The target is a DUF2511 domain-containing protein from Pseudomonas: MLKEMVGTGLLLAAFALVGCSGQDEGKEVSAKDFGDDWPFTVSSVQLFCEPNPPKAFMKAPDGSFYALNASAKRFAQQRGWLEVKRVLKPSRWIEGVPADYLTISQQAIELCPQS

The starting binder is an antibody Fv, with heavy (H:) and light (L:) chains each numbered sequentially: VH: EVQLVESGGGLIQPGGSLRLSCVVSGFDIDDSGISWIRQAPGKGLEWVSVIHSVGVTLYADSVKGRFTISRDSSQNTLYLQMNSLRAEDTAVYYCARLYSRNFAWGQGTLVTVSS VL: DIQMTQSPSPLSASVGDRVTITCQASQDVRKFVNWYQQKPGKAPKLLIHDASKLQAGVPSRFSGSGSGTDFTFTISSLQPEDIATYYCQQNLSFPLTFGGGTKVEIK

The two are predicted to dock like this:
Amino acid sequence: MLKEMVGTGLLLAAFALVGCSGQDEGKEVSAKDFGDDWPFTVSSVQLFCEPNPPKAFMKAPDGSFYALNASAKRFAQQRGWLEVKRVLKPSRWIEGVPADYLTISQQAIELCPQS
Amino acid sequence: EVQLVESGGGLIQPGGSLRLSCVVSGFDIDDSGISWIRQAPGKGLEWVSVIHSVGVTLYADSVKGRFTISRDSSQNTLYLQMNSLRAEDTAVYYCARLYSRNFAWGQGTLVTVSS
Amino acid sequence: DIQMTQSPSPLSASVGDRVTITCQASQDVRKFVNWYQQKPGKAPKLLIHDASKLQAGVPSRFSGSGSGTDFTFTISSLQPEDIATYYCQQNLSFPLTFGGGTKVEIK
């Protein structure tokens, strides 16, 4: 009883106080920094990394989250992360292929502790 | 640390076949497009082939129909199958990421086609 | 295919000299030109992308400029460690194509 009541109440209060604060304050990157190589249909995103294993993901201006690497894609359903192709431009080089975003994904991975 | 390590070069007679390998570490081969670039002894650089992260392949006209680029995601390895080799295919062969801002090159493997 | 023509080749200069290498594309490549340094027995190293953007960790004596068909690569004060062959590469479209290279030598 006390264990369940404390766990439930504390968990809700912790989410209310600290909640999405860390999620809302990712590393901002924008089209200005990348020019013509900017891969997304939105002008800026916030980058994040969840460790163990490193899961690169980003927040778009509309508040949606997108998985950026293989590990993040495996956890995407559990985390509510969308497929990044929804916000990818076409490749500049290859017709019918989405833009490459590896540089962005690697910047996100750098936010995790390096082992 | 990103590393690309080529192997499989050697001496071969004209008309022969050879398979080059490029073992990749520091990133998932499925997350980036990777090219083969070659350099004849004492000469300049020539792009040979690319496999894009979504599996689309492109080839230089000089090698179309003779060379096949492929990858094995479970081994994080890129391949170049070279058939019907000619003297002008003599070169150091590099694997490289060329169209991401995160450029990386292997150290190369020498292919000599000589009778 | 887009052809890239480099000059001069080769180039001799003294330590401390300003070195200028030019590259001309056979058609408009906008700003999509990369510059590489290659030392003997080594893989090429990217110095500059998109005509003028210096890669991280590359000394500021290296610079690039141009757009369209005419591109320039400059070493403001040549150092002994800059002895290498330099290549331009158009990055507009496949096939990716390189200039013929400029071997920079001291003296």

All structures and all effects of sequence changes described here are computed predictions, not measurements.

## Design 1

The first changes are H:Asp31→Tyr/H:His52→Asn/L:Asp50→Glu. In the parent sequence, H:Asp31 grazes the target, H:His52 rests on target Ile94 and Val97, and L:Asp50 lies near the like charge of Asp37 (target residues carry no prefix). The design is predicted to bind far worse and is dropped. It has no reliable pose to show which change is responsible.

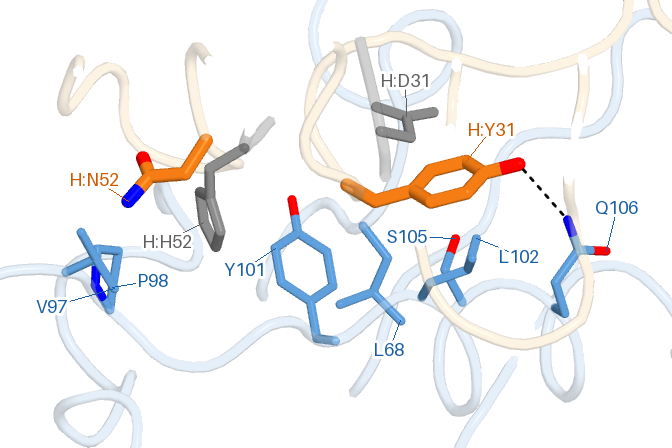
H:Asp31→Tyr/H:His52→Asn near target Val97, Pro98 and Leu102, with old side chains gray, new ones orange and target residues blue. The close-ups each come from a single predicted structure, whose polar contacts are dashed; the text counts only contacts that most of the models share.

## Design 2

L:Ser93→Thr adds a methyl group to a CDR-L3 residue that only brushes Trp93. This is predicted to weaken binding greatly, so serine stays. The complex cannot be modelled confidently, and the faint original contact does not explain so large an effect.

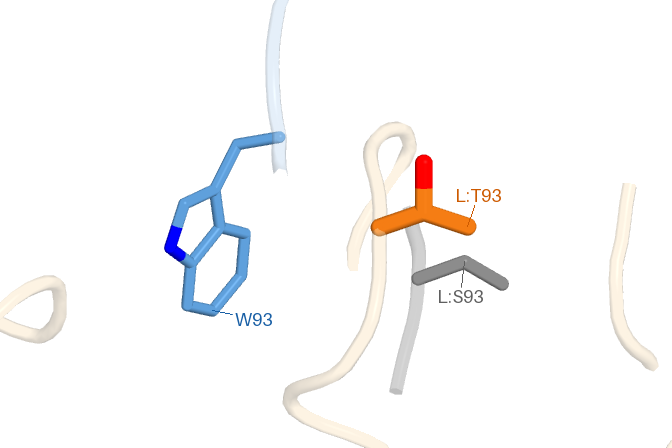
L:Ser93→Thr beside target Trp93.

## Design 3

H:Asp31→Phe/H:Leu58→Phe/L:Asp50→Pro replaces the same two aspartates and a leucine lying against Ile94. The combination is predicted to be very harmful and is discarded. No dependable pose emerges, although proline may distort CDR-L2 enough to outweigh any relief of repulsion from Asp37.

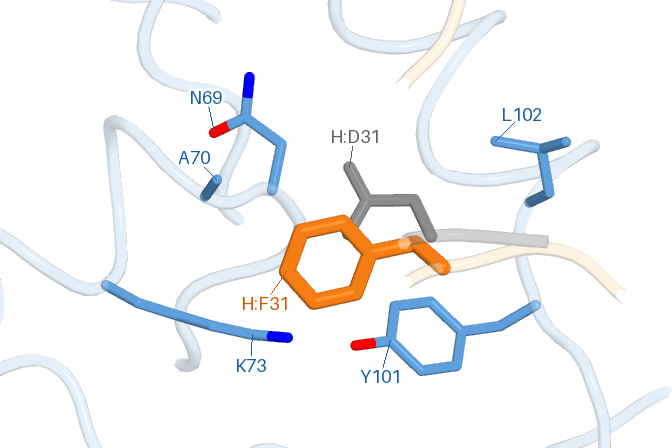
H:Asp31→Phe, laid onto the parent's pose, near target Asn69, Ala70 and Lys73.

## Design 4

H:Asp31→Glu/L:Asn91→Glu lengthens the acid near Lys73 and replaces an asparagine that makes backbone hydrogen bonds to Arg92 and Trp93. The pair is predicted to be harmless but no help, and the parent sequence stands. H:Glu31 still touches only lightly, and a bond from L:Leu92 to Arg92 is lost. L:Glu91 packs against Trp93 and keeps its backbone bonds, which may be why it is tolerated.

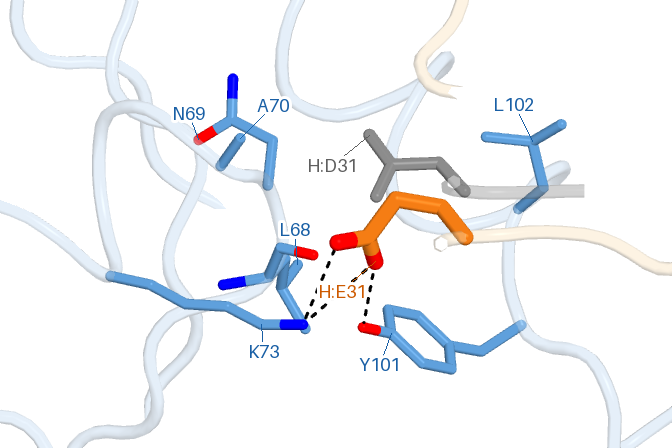
H:Asp31→Glu near target Asn69, Lys73 and Leu102.

## Design 5

In H:Ser53→Trp/H:Tyr99→Phe, the CDR-H2 serine has no steady target contact, while the CDR-H3 tyrosine lies against Trp93 and Asp100. Predicted to bind far better, this design becomes the parent sequence.

H:Trp53 reaches Lys85, Leu88, Pro98, Asp100 and Tyr101 and hydrogen-bonds to the Ala99 backbone, while H:Phe99 keeps the tyrosine's contacts. H:His52 gains a bond to the Pro98 backbone, though H:Asn102 loses one to Gln106. An indole covering unused surface is a plausible reason for the gain, but neither change is tested alone.

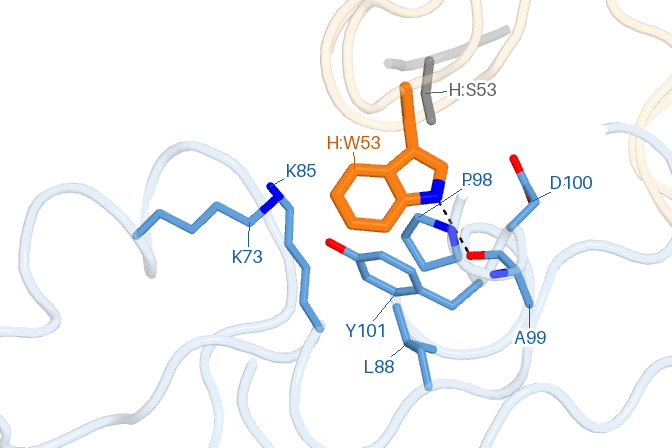
H:Ser53→Trp among target Lys85, Leu88 and Pro98 through Tyr101.

## Design 6

H:Ser32→Tyr/L:Arg30→His/L:Asn91→Ser alters residues that, respectively, touch Leu102, form a salt bridge with Asp36, and bond to Arg92 and Trp93. The changes are predicted to weaken binding sharply and are not kept. Without a trustworthy pose, crowding by tyrosine and loss of arginine's charge remain conjectures.

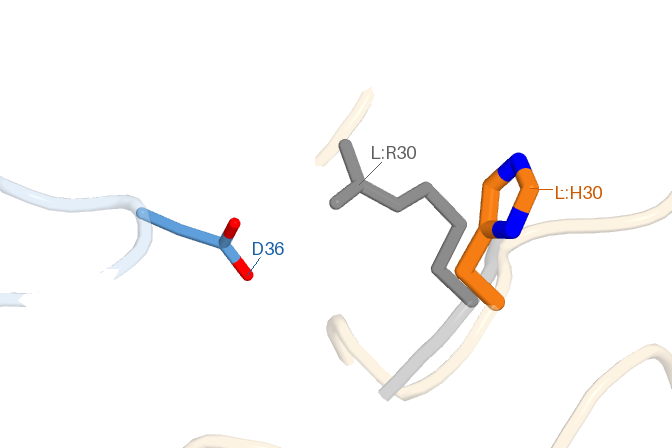
L:Arg30→His, laid onto the parent's pose, beside target Asp36.

## Design 7

H:Ser32→Ala removes the hydroxyl from the CDR-H1 residue next to Leu102. The change is predicted to be helpful and is carried forward. Alanine only skims Asp100 and Leu102, and H:Arg101 loses its salt bridge with Asp37, so the contacts do not explain the gain. Perhaps a small nonpolar group is easier to bury beside leucine.

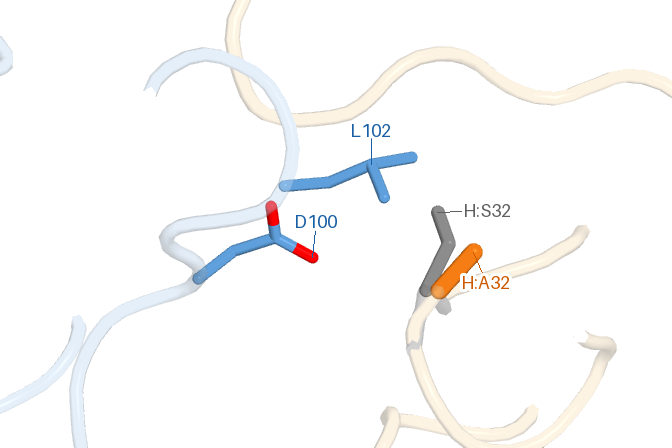
H:Ser32→Ala near target Asp100 and Leu102.

## Design 8

H:Leu58→Glu/H:Phe99→Lys/L:Asn91→Phe replaces the leucine on Ile94, the phenylalanine on Trp93 and Asp100, and the asparagine bonded to Arg92 and Trp93. The result is predicted to bind far worse and is set aside. Its pose is uncertain, but placing charges against the hydrophobic Trp93 and Ile94 is probably costly.

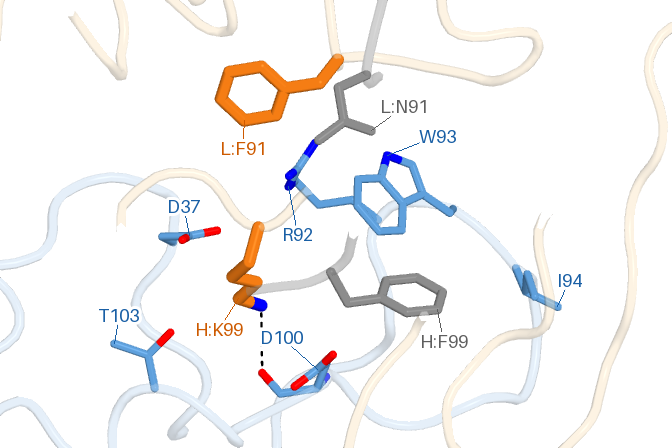
H:Phe99→Lys/L:Asn91→Phe near target Arg92, Trp93, Ile94 and Asp100.

## Design 9

H:Val56→Ala trims a CDR-H2 side chain resting on Val97. Predicted binding is about the same, and valine stays. Alanine hardly reaches Val97, while L:Phe32 gains contact with Asp37. The valine's packing therefore seems dispensable.

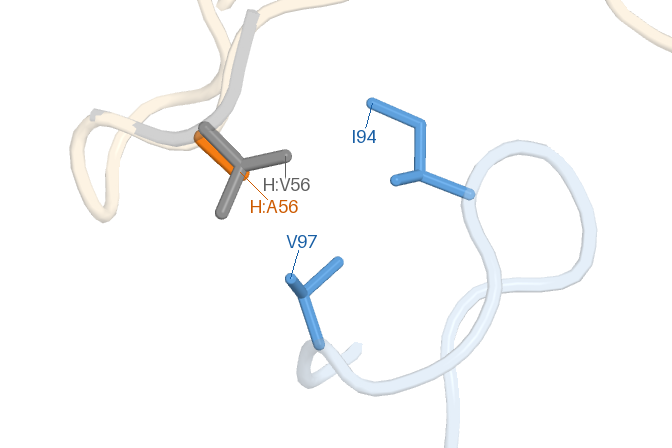
H:Val56→Ala near target Ile94 and Val97.

## Design 10

In L:Phe32→Arg/L:Leu92→Ile/L:Phe94→Trp, the first two old residues engage Arg92, by packing and by a backbone hydrogen bond, and the third covers Trp93 and Ile94. The set is predicted to be harmful and is rejected.

L:Arg32 forms a salt bridge with Asp37 but also approaches the positive Arg92. L:Ile92 and L:Trp94 make only glancing contacts, and L:Asn91 loses its backbone bond to Arg92. These costs may outweigh new heavy-chain contacts with Asp37, Asp100 and Leu102.

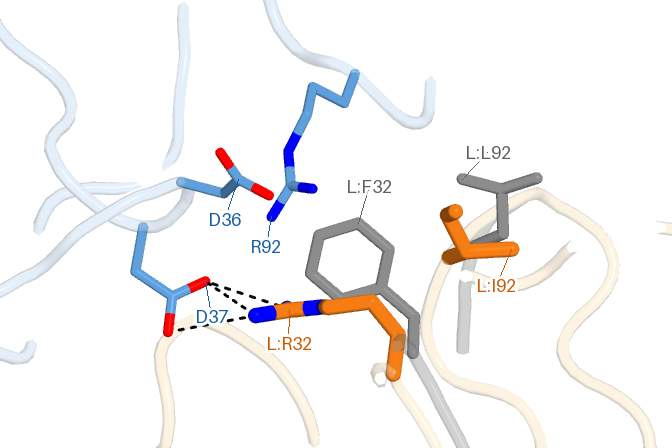
L:Phe32→Arg/L:Leu92→Ile near target Asp36, Asp37 and Arg92.

## Design 11

Next comes H:His52→Trp/H:Asn102→Thr/L:Phe94→Leu. The histidine touches Ile94 and Val97 and bonds to the Pro98 backbone, the asparagine meets Leu102 and Thr103, and the phenylalanine sits on Trp93 and Ile94. Together the changes are predicted to strengthen binding, giving a new parent sequence.

H:Trp52 keeps the histidine's contacts and adds Ser91, Trp93 and Asp100. H:Thr102 hydrogen-bonds to Thr103 and Gln106, L:Leu94 preserves the old packing, and H:Phe27 and H:Ala32 settle against Leu102. Broader packing and added hydrogen bonds likely help, though the credit cannot be divided.

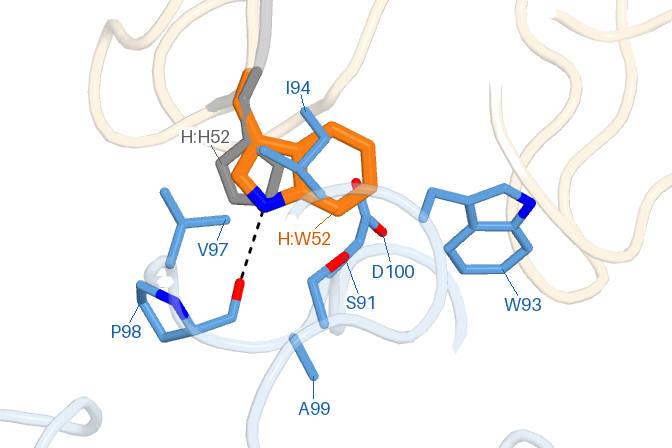
H:His52→Trp among target Ser91, Trp93, Ile94, Val97 and Pro98.

## Design 12

H:Leu58→Lys/L:Phe32→Glu puts charges in place of the leucine on Ile94 and the ring on Asp36 and Arg92. This design is predicted to bind worse, so the parent sequence remains. H:Lys58 still touches Ile94. L:Glu32 pairs with Arg92 but lies near Asp36 and Asp37, and H:Arg97 loses its salt bridge with Asp100. Taken with Design 10, this suggests that either charge at L:32 meets repulsion.

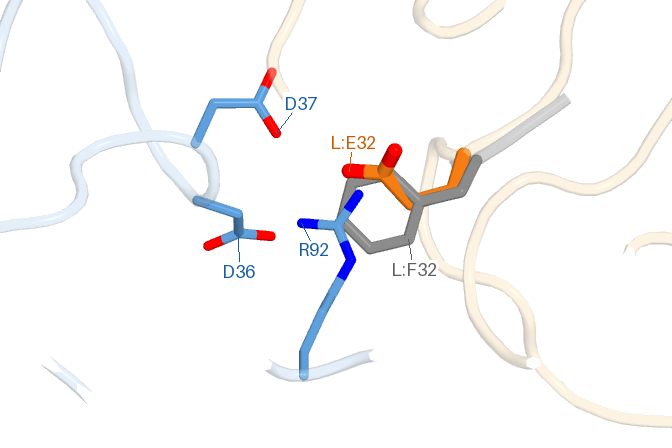
L:Phe32→Glu near target Asp36, Asp37 and Arg92.

## Design 13

L:Leu94→Val shortens the side chain against Trp93 and Ile94. The change is predicted to be neutral and is not adopted. Valine keeps both contacts and adds a backbone hydrogen bond with Trp93, so a smaller hydrophobic residue apparently suffices.

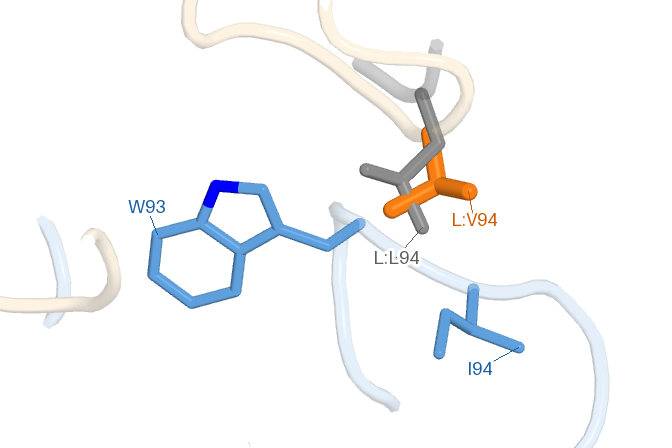
L:Leu94→Val beside target Trp93 and Ile94.

## Design 14

L:Leu92→Phe enlarges a residue now only loosely touching Arg92 and Trp93. It is predicted to be harmless, without benefit, and leucine is retained. L:Phe92 makes a backbone hydrogen bond to Arg92 while L:Asn91 loses a bond to Trp93, possibly an even trade.

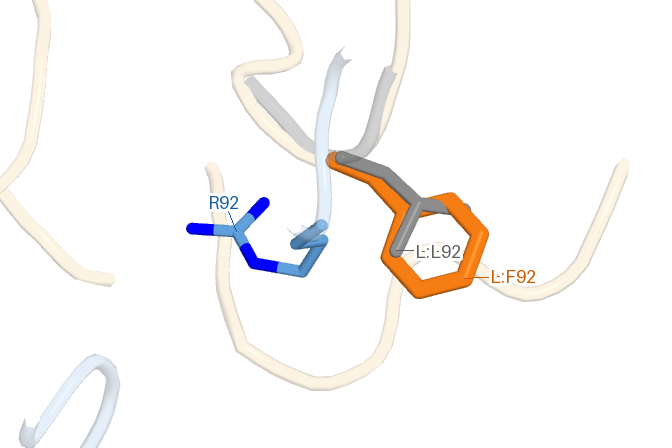
L:Leu92→Phe beside target Arg92.

## Design 15

H:Arg101→His replaces a CDR-H3 residue that lies on Phe34 and hydrogen-bonds to its backbone and to Thr103. Binding is predicted to be essentially unchanged, and arginine stays. Histidine packs against Phe34 and Thr103 and bonds to the Asp36 backbone, suggesting that a full positive charge is unnecessary.

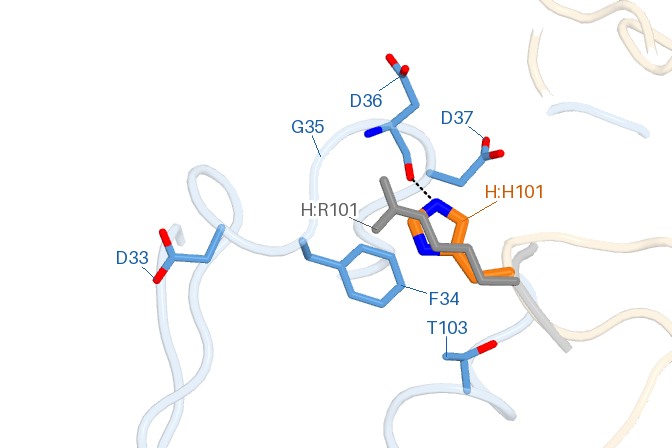
H:Arg101→His near target Phe34, Asp36 and Thr103.

## Design 16

H:Trp52→His/H:Phe99→Ile replaces two rings that touch Trp93, the first also reaching Ser91, Ile94, Val97 and Asp100. The pair is predicted to weaken binding and is dropped. H:Ile99 packs against Trp93 and Asp100, but H:His52 misses Ser91, Trp93 and Asp100, and H:Asp31 loses its salt bridge with Lys73. This fits a preference for tryptophan at H:52 without isolating it.

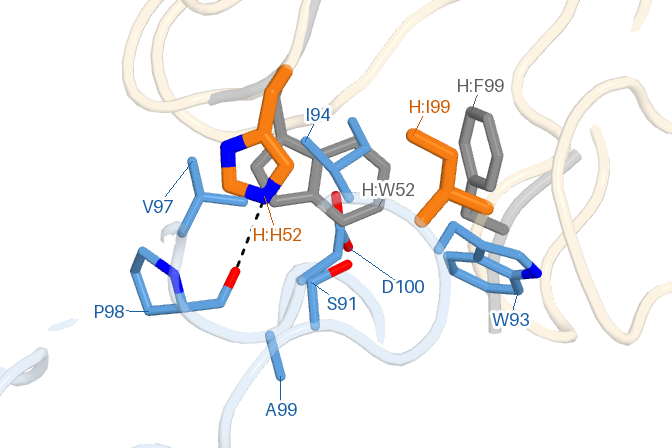
H:Trp52→His/H:Phe99→Ile near target Ser91, Trp93, Val97 and Asp100.

## Design 17

H:Phe27→Asn/H:Arg101→Glu/L:Leu92→Phe alters the ring on Leu102, the arginine on Phe34 and the leucine near Arg92. These changes are predicted to be very harmful and are not kept.

H:Asn27 still touches Leu102, but H:Glu101 loses Phe34, and the salt bridge from H:Arg97 to Asp100 disappears. Since L:Leu92→Phe alone is neutral, the heavy-chain changes are the likelier cause, perhaps because glutamate is repelled by the acidic residues around Phe34.

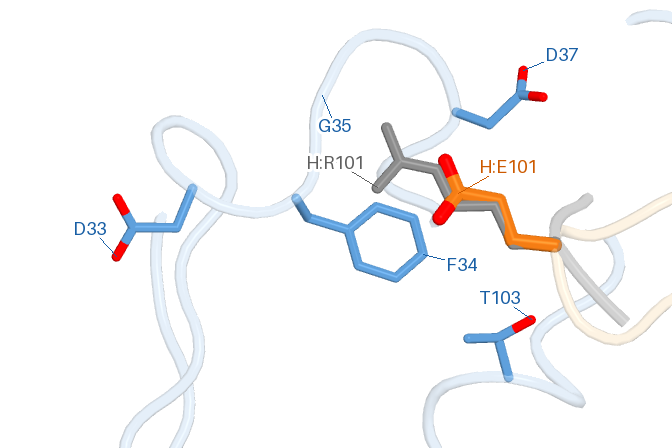
H:Arg101→Glu near target Asp33, Phe34, Asp37 and Thr103.

## The final sequence

Design 11 is the best overall and is predicted to bind far better than the starting antibody. It carries H:Ser32→Ala/H:His52→Trp/H:Ser53→Trp/H:Tyr99→Phe/H:Asn102→Thr/L:Phe94→Leu.

Its sequence is: VH: EVQLVESGGGLIQPGGSLRLSCVVSGFDIDDAGISWIRQAPGKGLEWVSVIWWVGVTLYADSVKGRFTISRDSSQNTLYLQMNSLRAEDTAVYYCARLFSRTFAWGQGTLVTVSS VL: DIQMTQSPSPLSASVGDRVTITCQASQDVRKFVNWYQQKPGKAPKLLIHDASKLQAGVPSRFSGSGSGTDFTFTISSLQPEDIATYYCQQNLSLPLTFGGGTKVEIK

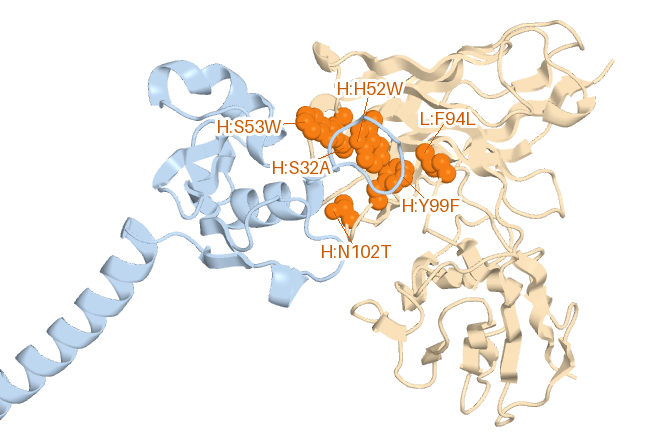
The final complex, with the target pale blue, the binder pale orange and side chains that differ from the start as orange spheres.

## What the target wants

The predictions favor large aromatic side chains at H:52 and H:53, covering the target loop from Ser91 to Tyr101 and hydrogen-bonding to its backbone. Around Trp93 and Ile94 they favor hydrophobic residues at H:58, H:99 and L:94, with leucine or valine enough at the last. Near Leu102 they favor alanine at H:32, phenylalanine at H:27, and a threonine at H:102 that bonds to Thr103 and Gln106. Of the gains, only the alanine's is shown in isolation.

In the best model, charges have specific partners: H:Asp31 with Lys73, H:Arg97 with Asp100, and L:Arg30 with Asp36. A neutral ring suits L:32, between opposite target charges, and arginine or histidine suits H:101. The predictions disfavor threonine at L:93, along with combinations that put charge at L:32 or on the hydrophobic patch, bulk at H:31 or H:32, or an acid at H:101.